Side-chain replacements in a minibinder against CbiG

The target was the cobalamin biosynthesis protein CbiG from Aphanizomenonaceae, possibly a single domain of it.

Target sequence: MCIPQQNIELIFSPGRKQVWVGIGCQKGVSCLLIELGLNKVCQKYRIDPQTIDRIATIETKASEPGLVEFCLKNNFRLQTFSSTTLSSISVPNPSQIITKIMGTPSIAEAAALLCAAQNNSRAQLLVPKEIFRLPNQGSMTIAVATRA

Starting binder sequence: DKKMKKLVEDAIKHPKTARGYINAPVSISLHVDEMGVASERSDELAGEWATLIQELEKLEKKGEDGDKVRKKIKKVLDDIYDEYEEAMAKKNQ

None of these binders was made or assayed, so every structure and every effect on binding is a computed prediction.

We began with S27Q, in the binder's second helix, where Ser27 formed a hydrogen bond with the target's Gln43. The replacement was predicted to boost binding, and this candidate became the running best. Gln27 itself only grazed Gln43, but the binder's Asn23 switched its hydrogen bond from target Asn39 to Gln43. Binder Pro25 also settled against target Leu36, while binder Leu30 left target Lys44. The benefit may have come from this rearrangement of the neighbors.

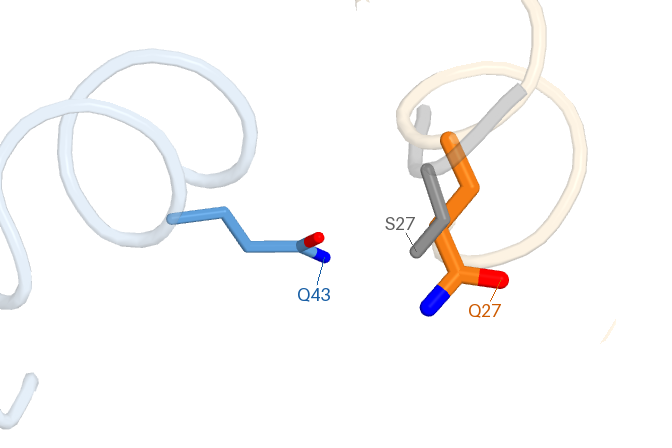
S27Q beside target Gln43, with the old side chain in gray, the new one in orange and target residues in blue. Throughout, dashed lines are the polar contacts of just the one model drawn; only those that persist from model to model count as bonds in the text.

Next came E57D, in the binder's third helix, where Glu57 made a salt bridge with the target's Lys73. This was expected to reduce affinity. Asp57 found no lasting partner, and a new salt bridge between binder Lys61 and target Glu69 did not make up for it. Aspartate keeps the charge but is one carbon shorter, so it probably could not reach the lysine.

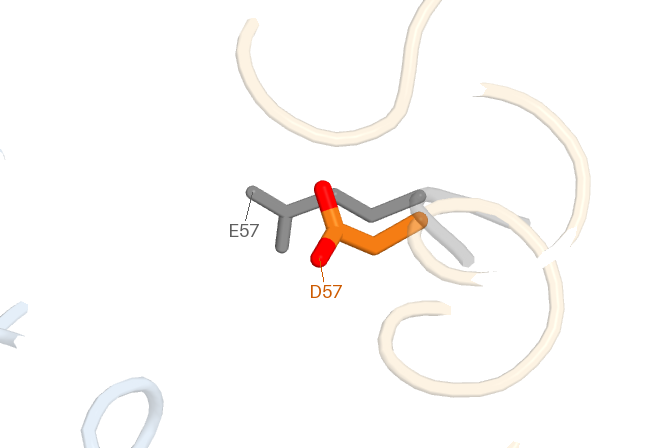
E57D, with the old binder laid onto the new pose and no target residue near enough to be drawn.

Q54M changed a third-helix glutamine that lay against the target's Leu32 and hydrogen-bonded to its Gln137. The candidate was predicted to diminish binding sharply. Met54 rested on target Ser30 and Leu32, but the hydrogen bond was gone. Methionine is close to glutamine in size and lacks its amide, which suggested that filling the space was not enough.

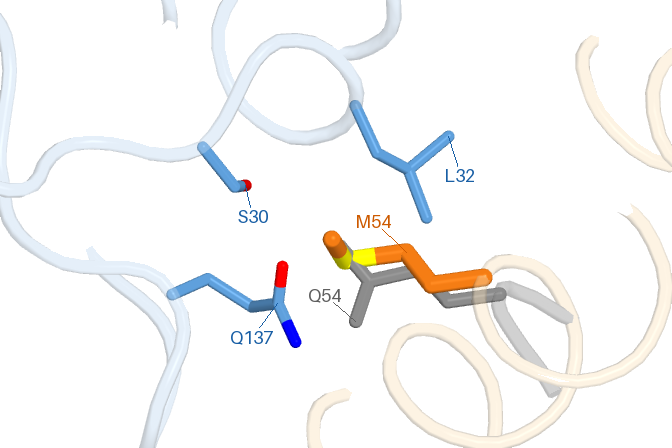
Q54M with target Ser30, Leu32 and Gln137.

In V26I/E44K, the binder's Val26 had been nestled among Leu36, Asn39, Lys40 and Gln43 of a target helix, while its Glu44 only brushed Pro135 in a target loop. The pair was predicted to be damaging. Ile26 lost Gln43 and Lys44 of the binder had no steady contact. Binder Pro25 left Leu36, although Leu30 regained the target's Lys44. A bulkier residue at 26 may have nudged the helices apart, but the charge reversal could also have contributed.

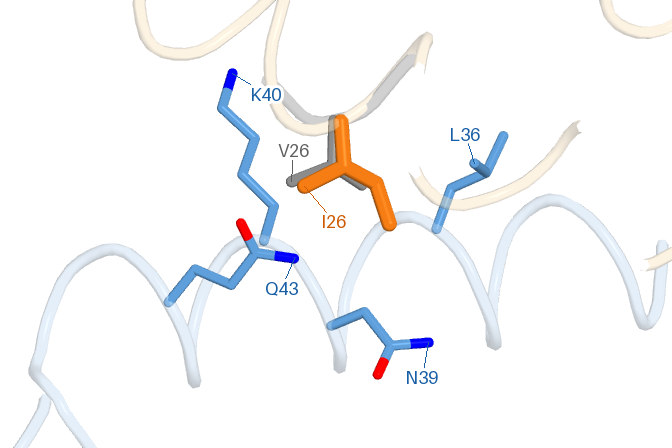
V26I among target Leu36, Asn39, Lys40 and Gln43.

P25Y/A50W put aromatic rings in place of the binder's Pro25, which touched target Leu36, and Ala50, which sat against target Gln137. This combination was expected to reduce affinity severely. No reliable binding pose emerged, so there were no new contacts to inspect. Crowding is a plausible explanation, though either ring could have been responsible.

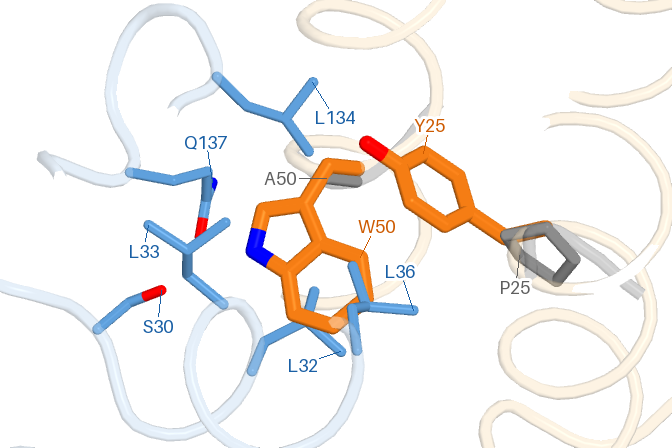
A50W and P25Y laid onto the earlier design's pose, with target Ser30, Leu32, Leu33, Leu36, Leu134 and Gln137.

With I22Q we returned to the second helix, where Ile22 leaned on the target's Glu35, Leu36 and Asn39. The change was predicted to be highly damaging. Gln22 touched target Leu32 and hydrogen-bonded to Glu35, but gave up Leu36 and Asn39; binder Leu30 again reached target Lys44. The new hydrogen bond was apparently a poor exchange for a branched hydrophobic side chain covering the target's leucine.

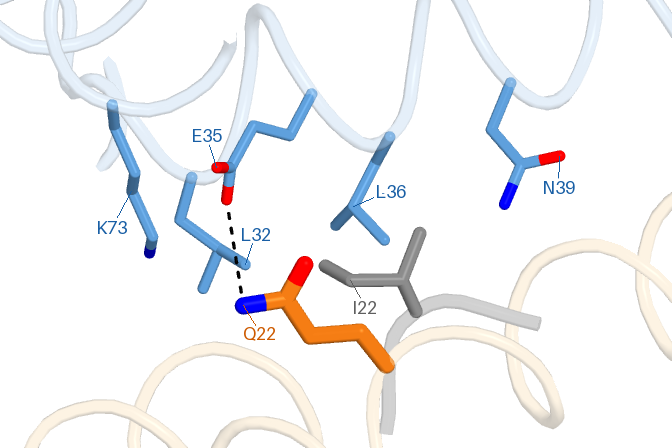
I22Q with target Leu32, Glu35, Leu36, Asn39 and Lys73.

Q54K offered a long, positively charged side chain in place of the binder glutamine that bridged target Leu32 and Gln137. It was predicted to diminish binding greatly. Lys54 scarcely met Leu32 and made no hydrogen bond to Gln137. The binder's Pro25, Ala50 and Ile53 also lost their contacts, as though Gln54 had helped to seat the surrounding surface.

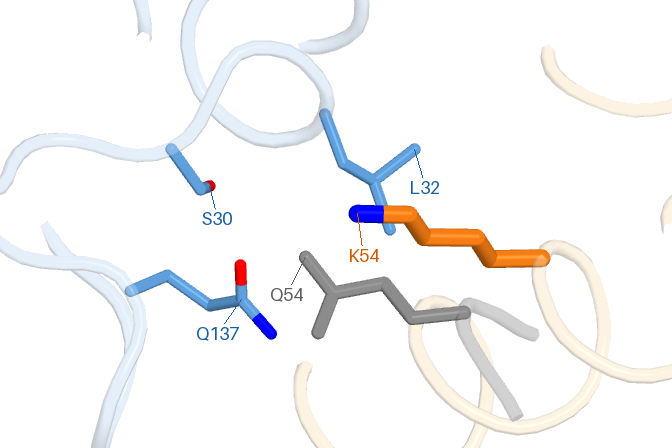
Q54K with target Ser30, Leu32 and Gln137.

One residue away, I53F enlarged the binder's Ile53, which also rested on target Leu32. This was predicted to be tolerated, with essentially no change, and the running best stayed as it was. Phe53 kept the Leu32 contact, and binder Leu30 picked up target Lys44. There seemed to be room for a larger hydrophobic group here, but little to gain from it.

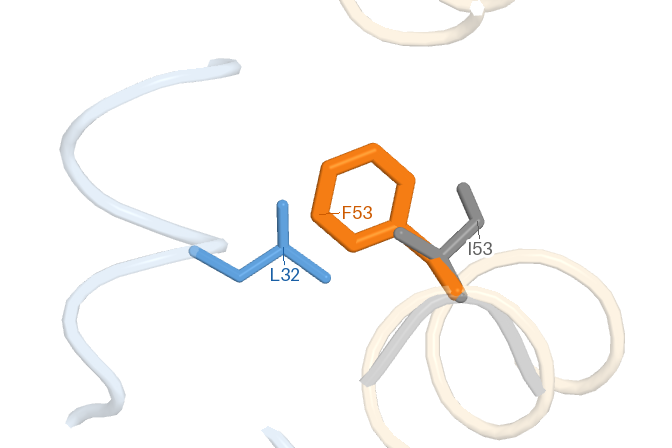
I53F next to target Leu32.

The candidate V26T/Q27Y/L30I altered a stretch of the binder's second helix. Val26 sat among target Leu36, Asn39, Lys40 and Gln43, Gln27 grazed Gln43, and Leu30 lay on Lys40. Together the replacements were expected to reduce affinity substantially. Neither Thr26 nor Tyr27 held a steady contact, and the binder lost Pro25's packing and the hydrogen bonds from Asn23 and Ser29. Ile30 kept Lys40 and reached target Phe132, and binder Trp49 met Leu36. Threonine's hydroxyl may have been unwelcome where valine had a methyl group, but that change was not tried alone.

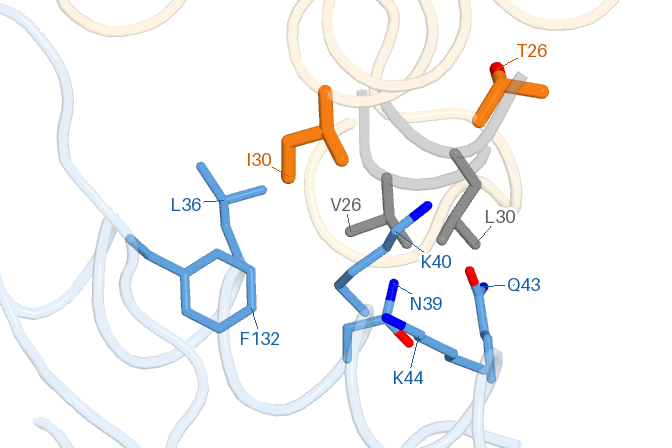
V26T and L30I with target Leu36, Asn39, Lys40, Gln43, Lys44 and Phe132.

Y21R/L30M/I53L involved the binder's Tyr21, which had no stable contact with the target, Leu30, which lay on target Lys40, and Ile53, which touched target Leu32. The set was predicted to be advantageous and was carried forward with Gln27 as the running best. Met30 stretched across target Lys40, Gln43 and Lys44. Arg21 made no steady contact, Leu53 only skimmed Leu32, and binder Val26 lost Gln43. Flexible methionine may have suited the aliphatic stems of those target residues, although the gain could not be assigned to any one replacement.

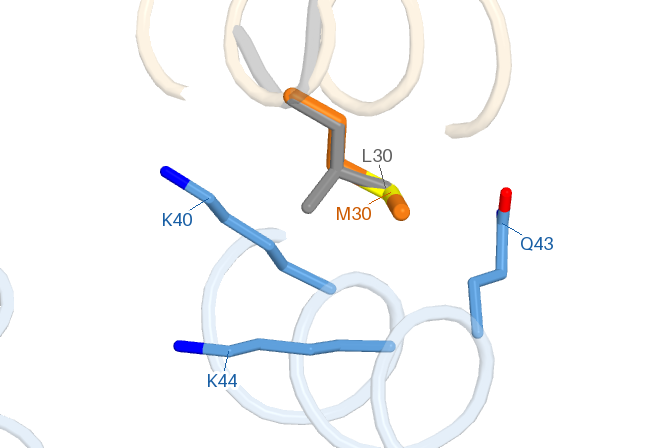
L30M with target Lys40, Gln43 and Lys44.

On this new background came V26Y, at the binder valine now enclosed by target Leu36, Asn39 and Lys40. It was predicted to be severely damaging, and the binder no longer adopted a dependable pose. Tyrosine was probably too large for a site so close to the target helix. With the isoleucine and threonine candidates, this pointed to a preference for a small hydrophobic residue.

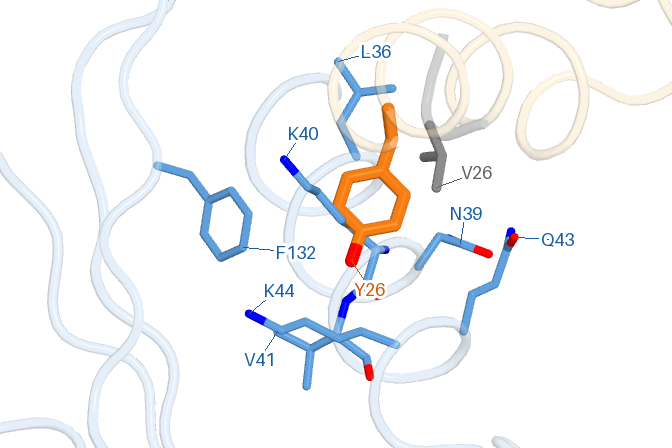
V26Y laid onto the earlier design's pose, with target Leu36, Asn39, Lys40, Val41, Gln43, Lys44 and Phe132.

Q54A trimmed the binder's Gln54, the partner of target Leu32 and Gln137, to a methyl group. This was expected to reduce affinity markedly, and no trustworthy pose was found. Alanine is unlikely to clash and is comfortable in a helix, so the likely cause was the loss of glutamine's packing and hydrogen bond.

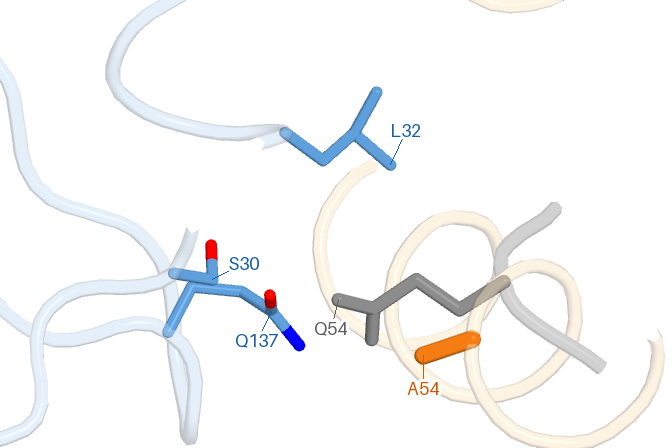
Q54A with target Ser30, Leu32 and Gln137.

A50M/E57M placed methionines at the binder's Ala50, next to target Gln137, and Glu57, the salt-bridge partner of target Lys73. The candidate was predicted to diminish binding. Met50 spread over target Leu32, Leu36 and Gln137, binder Asp43 and Ala46 met target Leu134, and binder Thr51 hydrogen-bonded to Gln137. However, Met57 had no steady partner, and the binder's Ile22, Asn23 and Pro25 each lost a contact. The extra packing seemed not to repay the missing salt bridge and the loosened second helix.

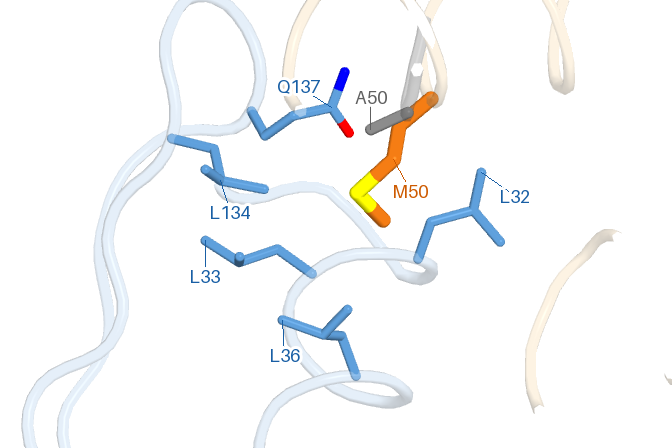
A50M with target Leu32, Leu33, Leu36, Leu134 and Gln137.

In A50S/Q54Y, both replaced binder residues had touched target Gln137, with Gln54 also lying on Leu32. The pair was predicted to be very damaging and gave no credible pose. Since every earlier replacement of Gln54 had been costly, its loss could have been sufficient, and the effect of serine remained unknown.

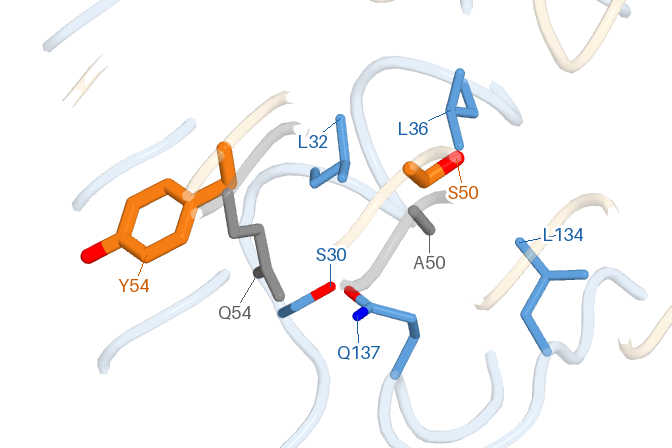
Q54Y and A50S laid onto the earlier design's pose, with target Ser30, Leu32, Leu36, Leu134 and Gln137.

A50D then changed only the binder alanine that sat against target Gln137. It was predicted to diminish binding drastically, again without a well-defined pose. The methionine variant had shown that this position faced the target's Leu32 and Leu36. A carboxylate there would probably have had to shed water with no positive partner to compensate.

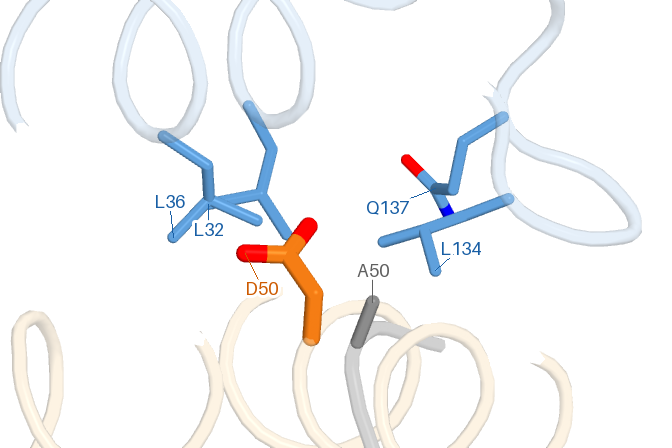
A50D laid onto the earlier design's pose, with target Leu32, Leu36, Leu134 and Gln137.

I22T/Q27K/A50M spanned both contacting helices of the binder. Ile22 had covered target Glu35, Leu36 and Asn39, Gln27 had grazed Gln43, and Ala50 had touched Gln137. The combination was expected to reduce affinity. The binder shifted, leaving Thr22 just brushing target Leu32 and Lys73, Lys27 without a stable partner, and Met50 against Leu32, Leu134 and Gln137. Binder Ser29, Met30 and Glu34 gained contacts, while Asn23, Pro25 and Val26 lost some. A weaker anchor at 22, added bulk at 50, or both may have displaced it.

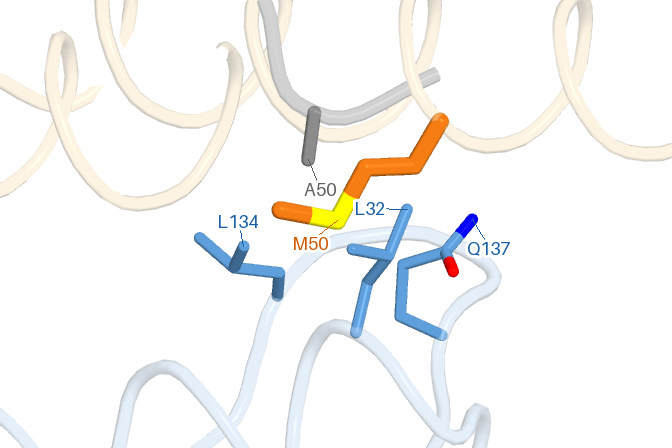
A50M with target Leu32, Leu134 and Gln137.

In P25S/S29N/T51R, the binder's Pro25 had rested on target Leu36, Ser29 had hydrogen-bonded to Lys40, and Thr51 had lightly touched Asn136 and Gln137. These replacements were predicted to diminish binding strongly. With no reliable pose, the cause could not be located, though serine offers leucine little hydrophobic surface and asparagine may have misplaced the hydrogen bond.

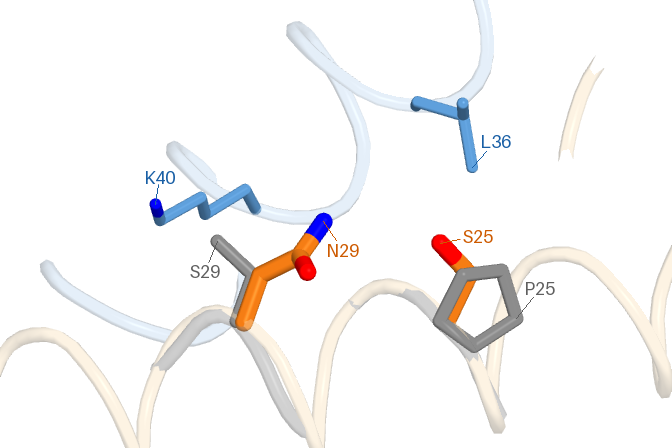
S29N and P25S laid onto the earlier design's pose, with target Leu36 and Lys40.

P25H/M30L replaced the binder proline on target Leu36 and restored leucine where Met30 spanned target Lys40, Gln43 and Lys44. This was expected to enhance affinity, and the candidate became the running best. His25 kept Leu36, and Leu30 held Lys40 and Gln43. Binder Ile22 added target Leu32, and Val26 recovered Gln43. Histidine may have let the helix seat more closely, though the replacements were not separated. The result also cast doubt on methionine as the source of the earlier gain.

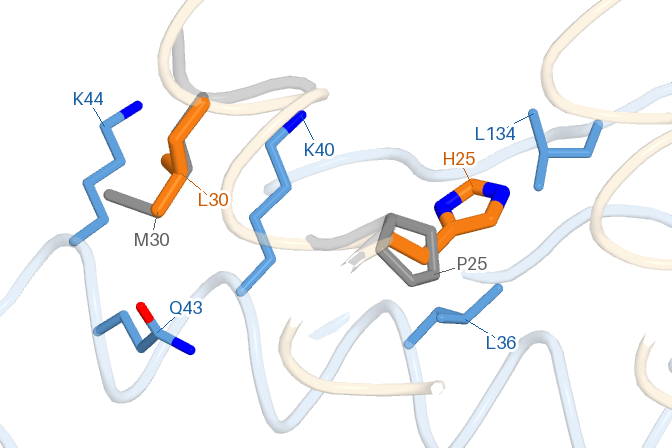
M30L and P25H with target Leu36, Lys40, Gln43, Lys44 and Leu134.

That candidate was the best overall. It differed from the start by Y21R/P25H/S27Q/I53L, had a confidently modelled interface, and was predicted to bind far better.

Final binder sequence: DKKMKKLVEDAIKHPKTARGRINAHVQISLHVDEMGVASERSDELAGEWATLLQELEKLEKKGEDGDKVRKKIKKVLDDIYDEYEEAMAKKNQ

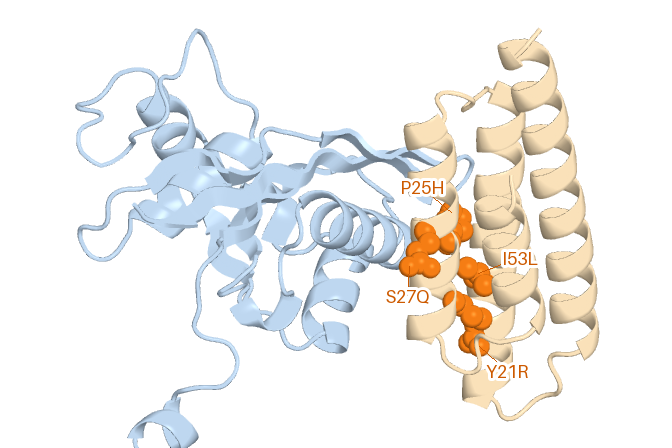
The final complex, with the target in pale blue, the binder in pale orange and side chains that differ from the start as orange spheres.

So what did this target want? The predictions favored a binder that covered the target's Leu32 and Leu36 and the stems of Lys40 and Gln43 with well-fitted side chains. On the binder, that meant hydrophobic isoleucine at 22, compact valine at 26, and leucine or methionine at 30, with histidine or proline at 25. Position 53 accepted several hydrophobic residues, while 50 did best as alanine.

Around that packing, the predictions favored polar groups with the proper reach. Binder Gln54, lying on target Leu32 and hydrogen-bonding to Gln137, accepted none of the replacements tried, and position 57 preferred a glutamate long enough to meet target Lys73. Glutamine at 27 helped, apparently indirectly. The final binder also joined Asn23 to target Gln43, Ser29 and Asp33 to Lys40, and Thr51 to Gln137, though these links were never tested individually. The changes to avoid, by these predictions, were a polar residue at 22, a large ring at 26, a negative charge at 50, a shortened or neutral residue at 57, and any loss of the glutamine at 54.